Nanobody variants against an anti-sigma factor antagonist

The target is an anti-sigma factor antagonist from Peptoniphilaceae.

Target sequence: MSFQIARQYDEDENLLVLKPKGELDITSTPDFKRVGEREYEKYKTDILINAEDLIYMDSTGLGAFIYLLKLCKDDNKKIKIINMKKSIRKLFTITQLDNLFIFEGEENE

Starting nanobody, numbered sequentially along the chain: EVQLVESGGGLVQTGDSLRLSCAASGSISSRNPMAWFRQAPGKQRELVARVGDGDKTNYADFAKVRFTISRDTAKQTVYLQMSSLRPEDTAVYYCAVIKYLHKYWGQGTQVTVSS

All structures and binding outcomes here are computed, and none has been measured in a laboratory.

1. What does S27N+S29N+H102R do to the starting nanobody, whose S27, S29 and H102 hydrogen-bond to the target's E13, D12 and E52, respectively? Predicted binding is weaker, and the model cannot place the variant reliably. No single mutation can be blamed. The starting design remains the parent, meaning the best design so far, on which each variant is built and against which it is judged.

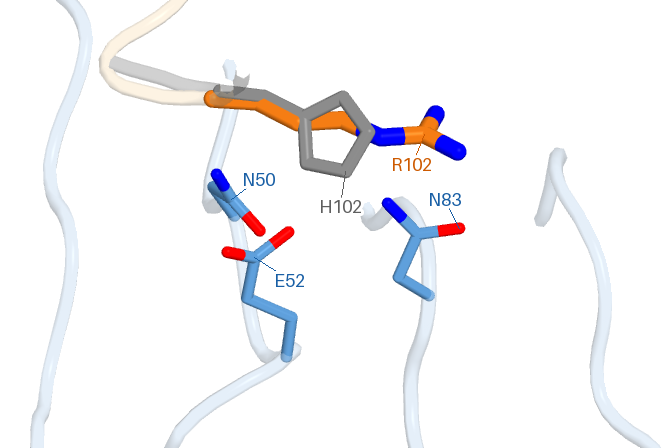
H102R near target N50, E52 and N83, with the old side chain gray, the new one orange and target residues blue. Only one of the repeated predictions is pictured each time, with dashes for its possible hydrogen bonds; the text follows the consensus of the predictions, so the two can differ.

2. Y100, in the binder's CDR3 loop, lies against target E13, L15 and L48, hydrogen-bonding to E13 and, through its backbone, to N50. How does Y100R fare? The modelled interaction gets much weaker, with no dependable bound structure. Arginine could complement E13's charge, but probably replaces the ring poorly beside the leucines.

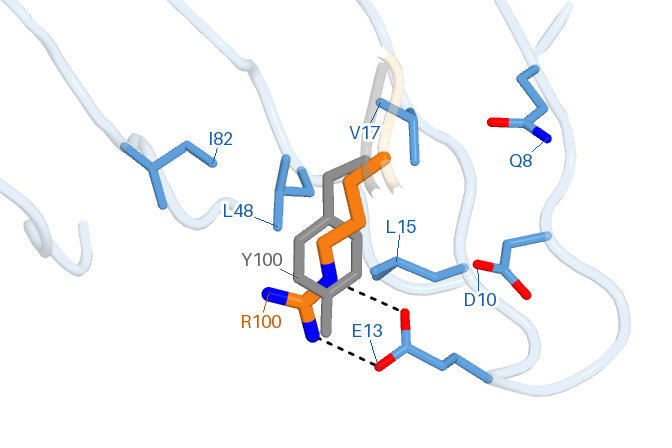
Y100R with target E13, L15 and L48.

3. The binder's L101 nestles among target A6, R7, Q8, V17 and K19, with backbone hydrogen bonds to K19 and N50. What follows from S29H+L101D+H102R, which also changes the partners of target D12 and E52? The combination is computed to be strongly unfavorable, and its contacts are uncertain. Burying aspartate's charge in leucine's place is one plausible cost.

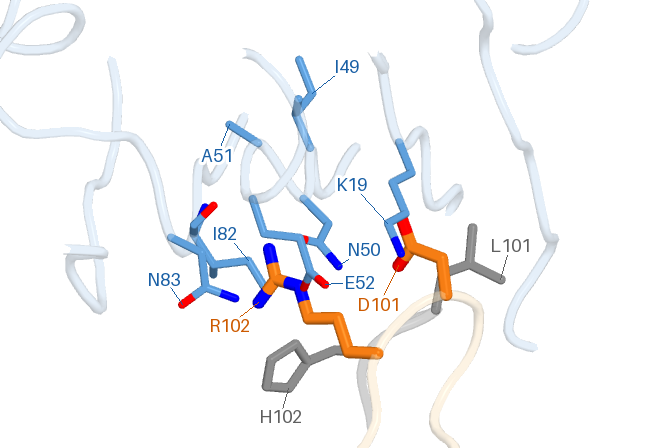
L101D+H102R laid onto the parent's pose, near target K19, N50 and E52.

4. R31, in the binder's CDR1 loop, forms salt bridges with target E11 and D12. What if S29N+R31H+Y100D replaces it, the serine at target D12 and the tyrosine at target E13? This variant is far less likely to bind, by the model, and finds no convincing position. Losing positive charge while adding negative charge probably suits this acidic loop badly.

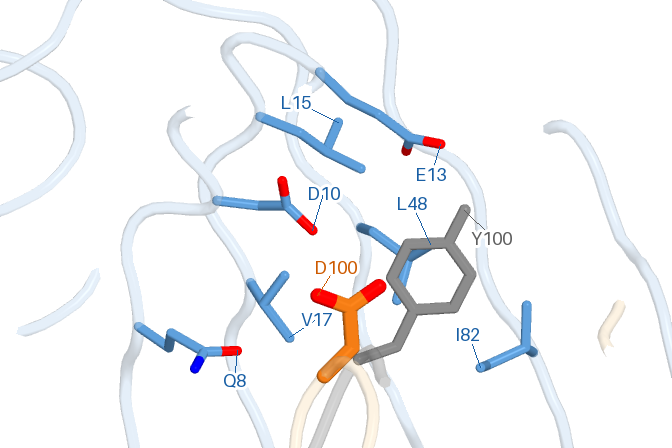
Y100D laid onto the parent's pose, near target D10, E13 and L15.

5. How does R31H+K99R+L101W compare, given that the old residues pair with target E11 and D12, form a salt bridge with D10, and sit against V17 and its neighbors, respectively? Predicted binding is much weaker, and no clear complex emerges. Tryptophan may be too bulky, though either altered salt bridge could also matter.

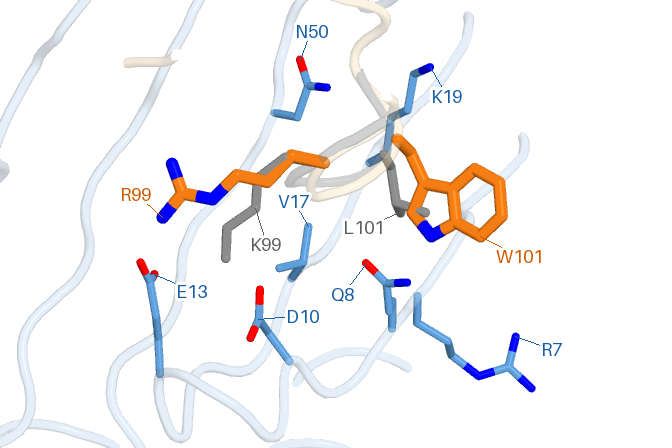
K99R+L101W laid onto the parent's pose, near target D10, V17 and K19.

6. S27H+S29H+K99Y puts rings in place of the serines bonded to target E13 and D12 and the lysine paired with target D10. What is the effect? It is expected to hurt greatly. The binder's placement is unresolved, but the loss of lysine's charge is a reasonable suspect.

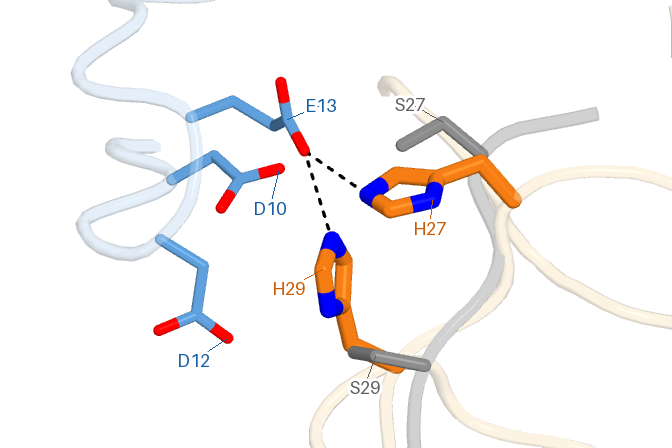
S27H+S29H with target D10, D12 and E13.

7. What happens when R31V alone replaces the arginine bridging target E11 and D12? The modelled interaction gets weaker, leaving no trustworthy contacts to inspect. Valine is short and uncharged, so the missing salt bridges are the likely cause.

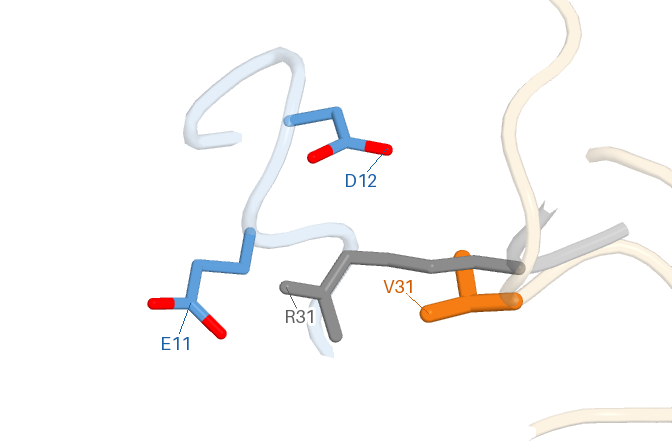
R31V with target E11 and D12.

8. The binder's S29 hydrogen-bonds to target D12. What does S29R bring? It is computed to be unfavorable. R29 rests against D12 with neither a hydrogen bond nor a salt bridge. Binder S27 loses its hydrogen bond to target E13 and K99 its salt bridge to D10, while H102 gains a hydrogen bond to target N83. The long side chain seems to unsettle nearby contacts despite its complementary charge.

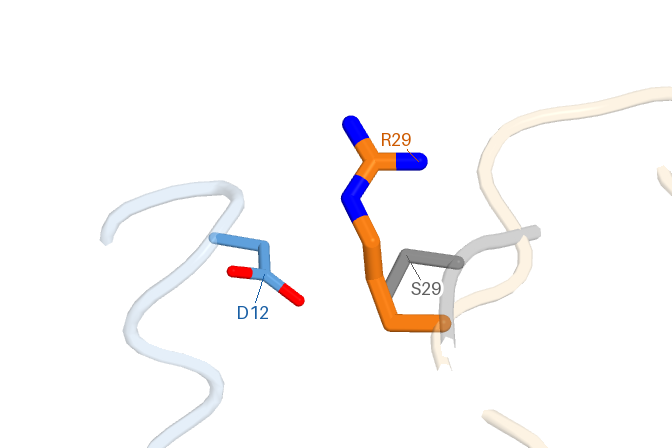
S29R beside target D12.

9. How does the model respond to L101V, which shortens the side chain lying among target A6, R7, Q8, V17 and K19? Predicted binding is much weaker, with no well-defined arrangement. Valine is still hydrophobic, so the position probably depends on reach or shape as well.

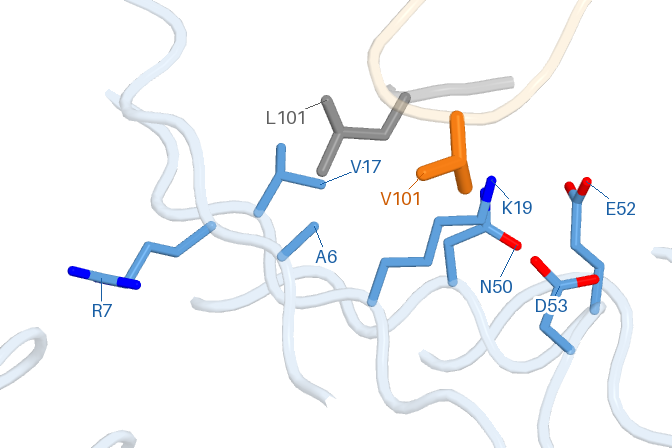
L101V laid onto the parent's pose, near target A6, V17 and K19.

10. S27T+S29G+L101I changes the serines at target E13 and D12 and swaps the leucine against target V17 for its isomer. Does it help or hurt? It is expected to hurt badly, and the bound geometry is uncertain. Isoleucine, like valine, branches next to the backbone and may fit poorly, although the CDR1 mutations could contribute.

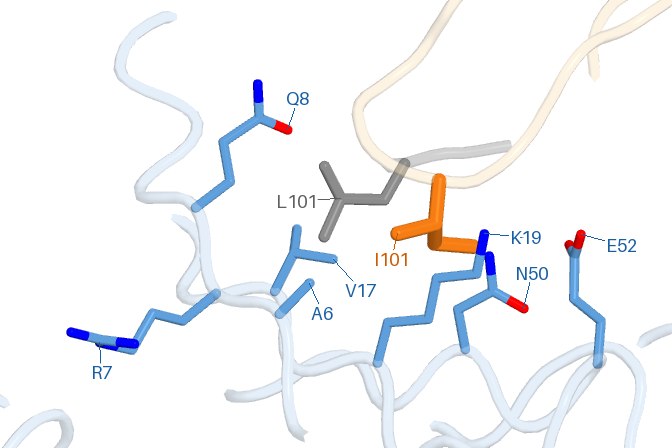
L101I laid onto the parent's pose, near target Q8, V17 and K19.

11. What comes of K99V, at the lysine that forms a salt bridge with target D10? By the model, the nanobody is far less likely to bind and has no settled position. This single mutation suggests that a long, positive side chain matters here.

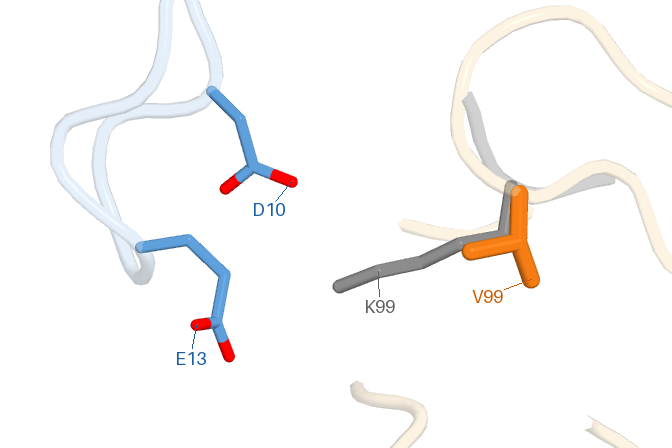
K99V with target D10 and E13.

12. Where does S29H+Y100M+L101I lead, replacing residues that touch target D12, L15 and V17, respectively? The modelled interaction gets much weaker, and new contacts cannot be assigned. Losing the aromatic ring and branching early at binder position 101 may both disturb packing, but their effects are not separated.

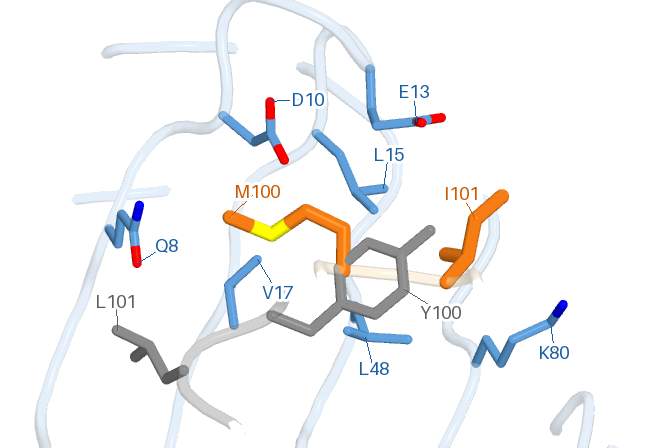
Y100M+L101I with target E13, L15, V17 and L48.

13. The binder's N32 only grazes target D12, while K99 pairs with D10 and H102 rests on and bonds to E52. What does N32Q+K99R+H102L do? It is computed to be highly unfavorable, yielding no reliable complex. Leucine cannot supply histidine's hydrogen bond, and arginine keeps lysine's charge in a different shape, so either could be responsible.

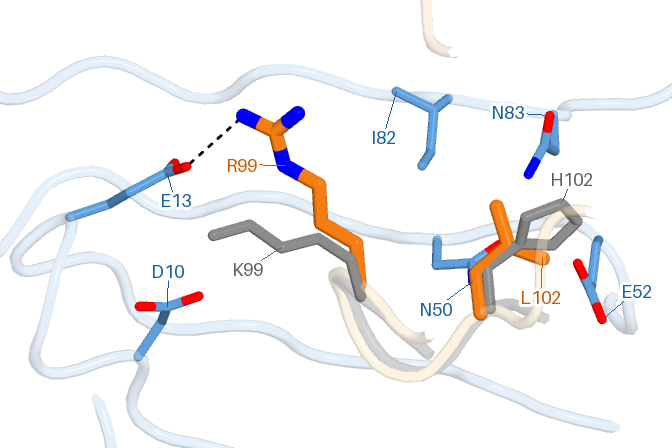
K99R+H102L with target D10, E13 and E52.

14. How does Y100L perform, with leucine replacing the ring that meets target E13, L15 and L48? Predicted binding is far weaker, and the model is unsure where the binder sits. Hydrophobicity alone appears insufficient: the flat ring, its hydroxyl or both probably count.

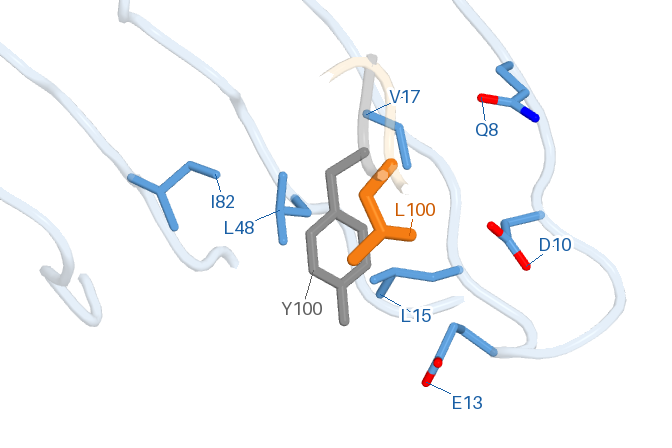
Y100L with target E13, L15 and L48.

15. What about S29Q+R31N+Y100L, which combines that tyrosine replacement with amides at the positions contacting target E11 and D12? The set is expected to hurt severely, and no credible pose results. The neutral amides apparently cannot offset the missing tyrosine, and they forfeit arginine's salt bridges too.

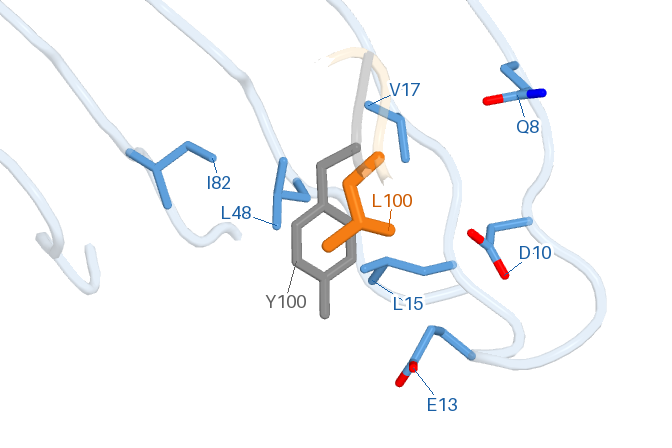
Y100L among target D10, E13, L15 and I82.

16. D55G+N58S+L101M changes two CDR2 residues that make no lasting target contact, plus the leucine among target A6, R7, Q8, V17 and K19. What results? The modelled interaction gets stronger, and this variant becomes the parent. M101 keeps those contacts and the backbone hydrogen bonds to target K19 and N50, and also reaches L18. Binder S27 now rests against target E13 without its hydrogen bond, while G55 and S58 still make no consistent contact. Flexible, unbranched methionine plausibly fits the strands better, but the gain belongs to the three mutations together.

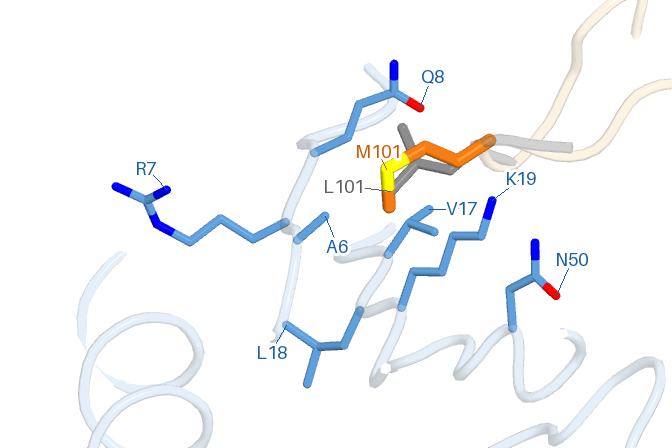
L101M with target V17, L18, K19 and N50.

17. In this parent, R31 lies against target E11 and forms salt bridges with E11 and D12. How does R31Y turn out? The variant is much less likely to bind, by the model, and its placement is doubtful. As with valine, lost charge is the likely explanation, and the rigid ring may add a penalty.

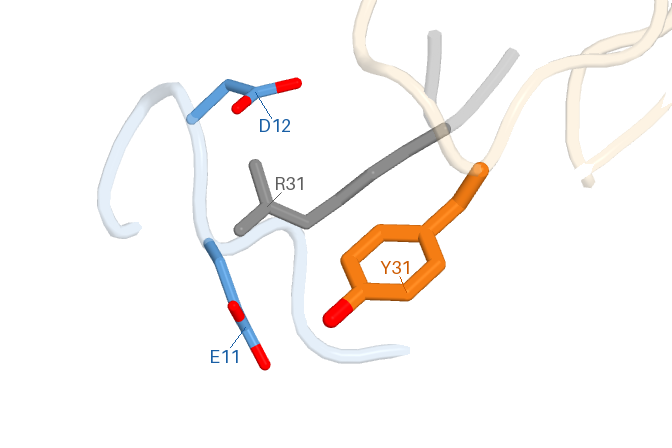
R31Y laid onto the parent's pose, near target E11 and D12.

18. The parent's R31 pairs with target E11 and D12, its Y100 bonds to E13 and touches L15, V17, L48 and I82, and its Y104 just brushes I82. What does R31E+Y100F+Y104F do? Predicted binding is much weaker, with no dependable structure. Glutamate probably repels the acidic loop, so the cost of removing either tyrosine's hydroxyl cannot be judged separately.

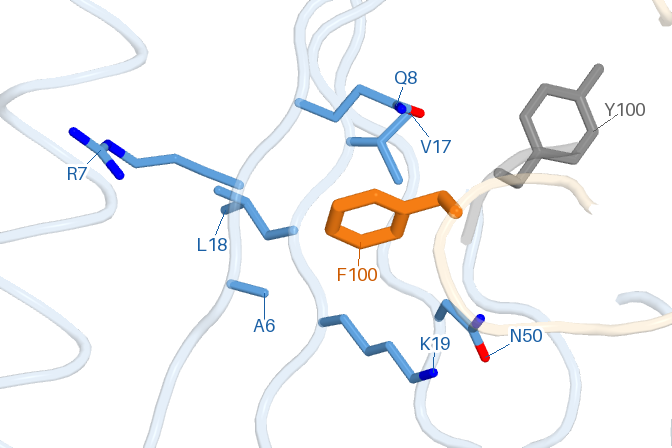
Y100F laid onto the parent's pose, with target Q8, V17 and N50.

19. The parent's S27 rests against target E13. What is the effect of S27V? It is computed to be favorable and is carried forward. V27 still touches E13, and binder K99 gains a salt bridge to that glutamate. With serine's hydrogen bond already gone, valine may sit better against E13's carbon chain while leaving its charged end available to lysine.

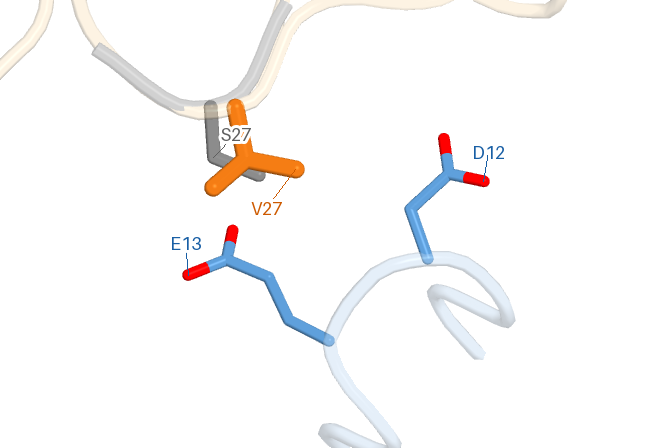
S27V with target D12 and E13.

The best design overall is S27V+D55G+N58S+L101M, whose predicted binding is much stronger than the starting nanobody's and whose interface is modelled with confidence.

Its sequence: EVQLVESGGGLVQTGDSLRLSCAASGVISSRNPMAWFRQAPGKQRELVARVGDGGKTSYADFAKVRFTISRDTAKQTVYLQMSSLRPEDTAVYYCAVIKYMHKYWGQGTQVTVSS

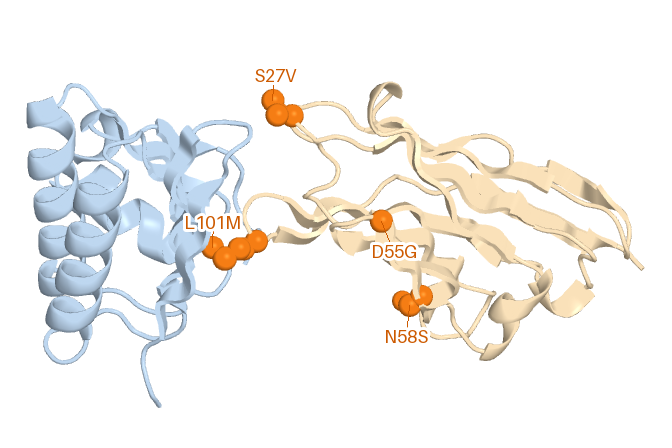
The whole final complex, with the target pale blue, the binder pale orange and side chains that differ from the start as orange spheres.

The predictions favor a binder that packs CDR3 against the target's strands and offers positive charge to its acidic stretch, D10 to E13. Binder position 100 prefers tyrosine, which covers target L15, V17, L48 and I82 and hydrogen-bonds to E13. Position 101 suits a hydrophobic side chain with reach and no branch next to the backbone, either leucine or, in the best design, methionine. Backbone hydrogen bonds tie this pair to target K19 and N50. Binder R31 supplies charge to target E11 and D12, and K99 to target D10 and E13.

Around that core, the model favors valine at binder position 27 against target E13, and a small hydrogen-bonding serine at 29 beside target D12. Binder H102 keeps its bond to target E52, though it is never mutated alone. The changes to avoid, by these predictions, are removing the charge at 31 or 99, replacing Y100, shortening the side chain at 101, and putting arginine at 29 or 100 simply because an acidic target residue is nearby.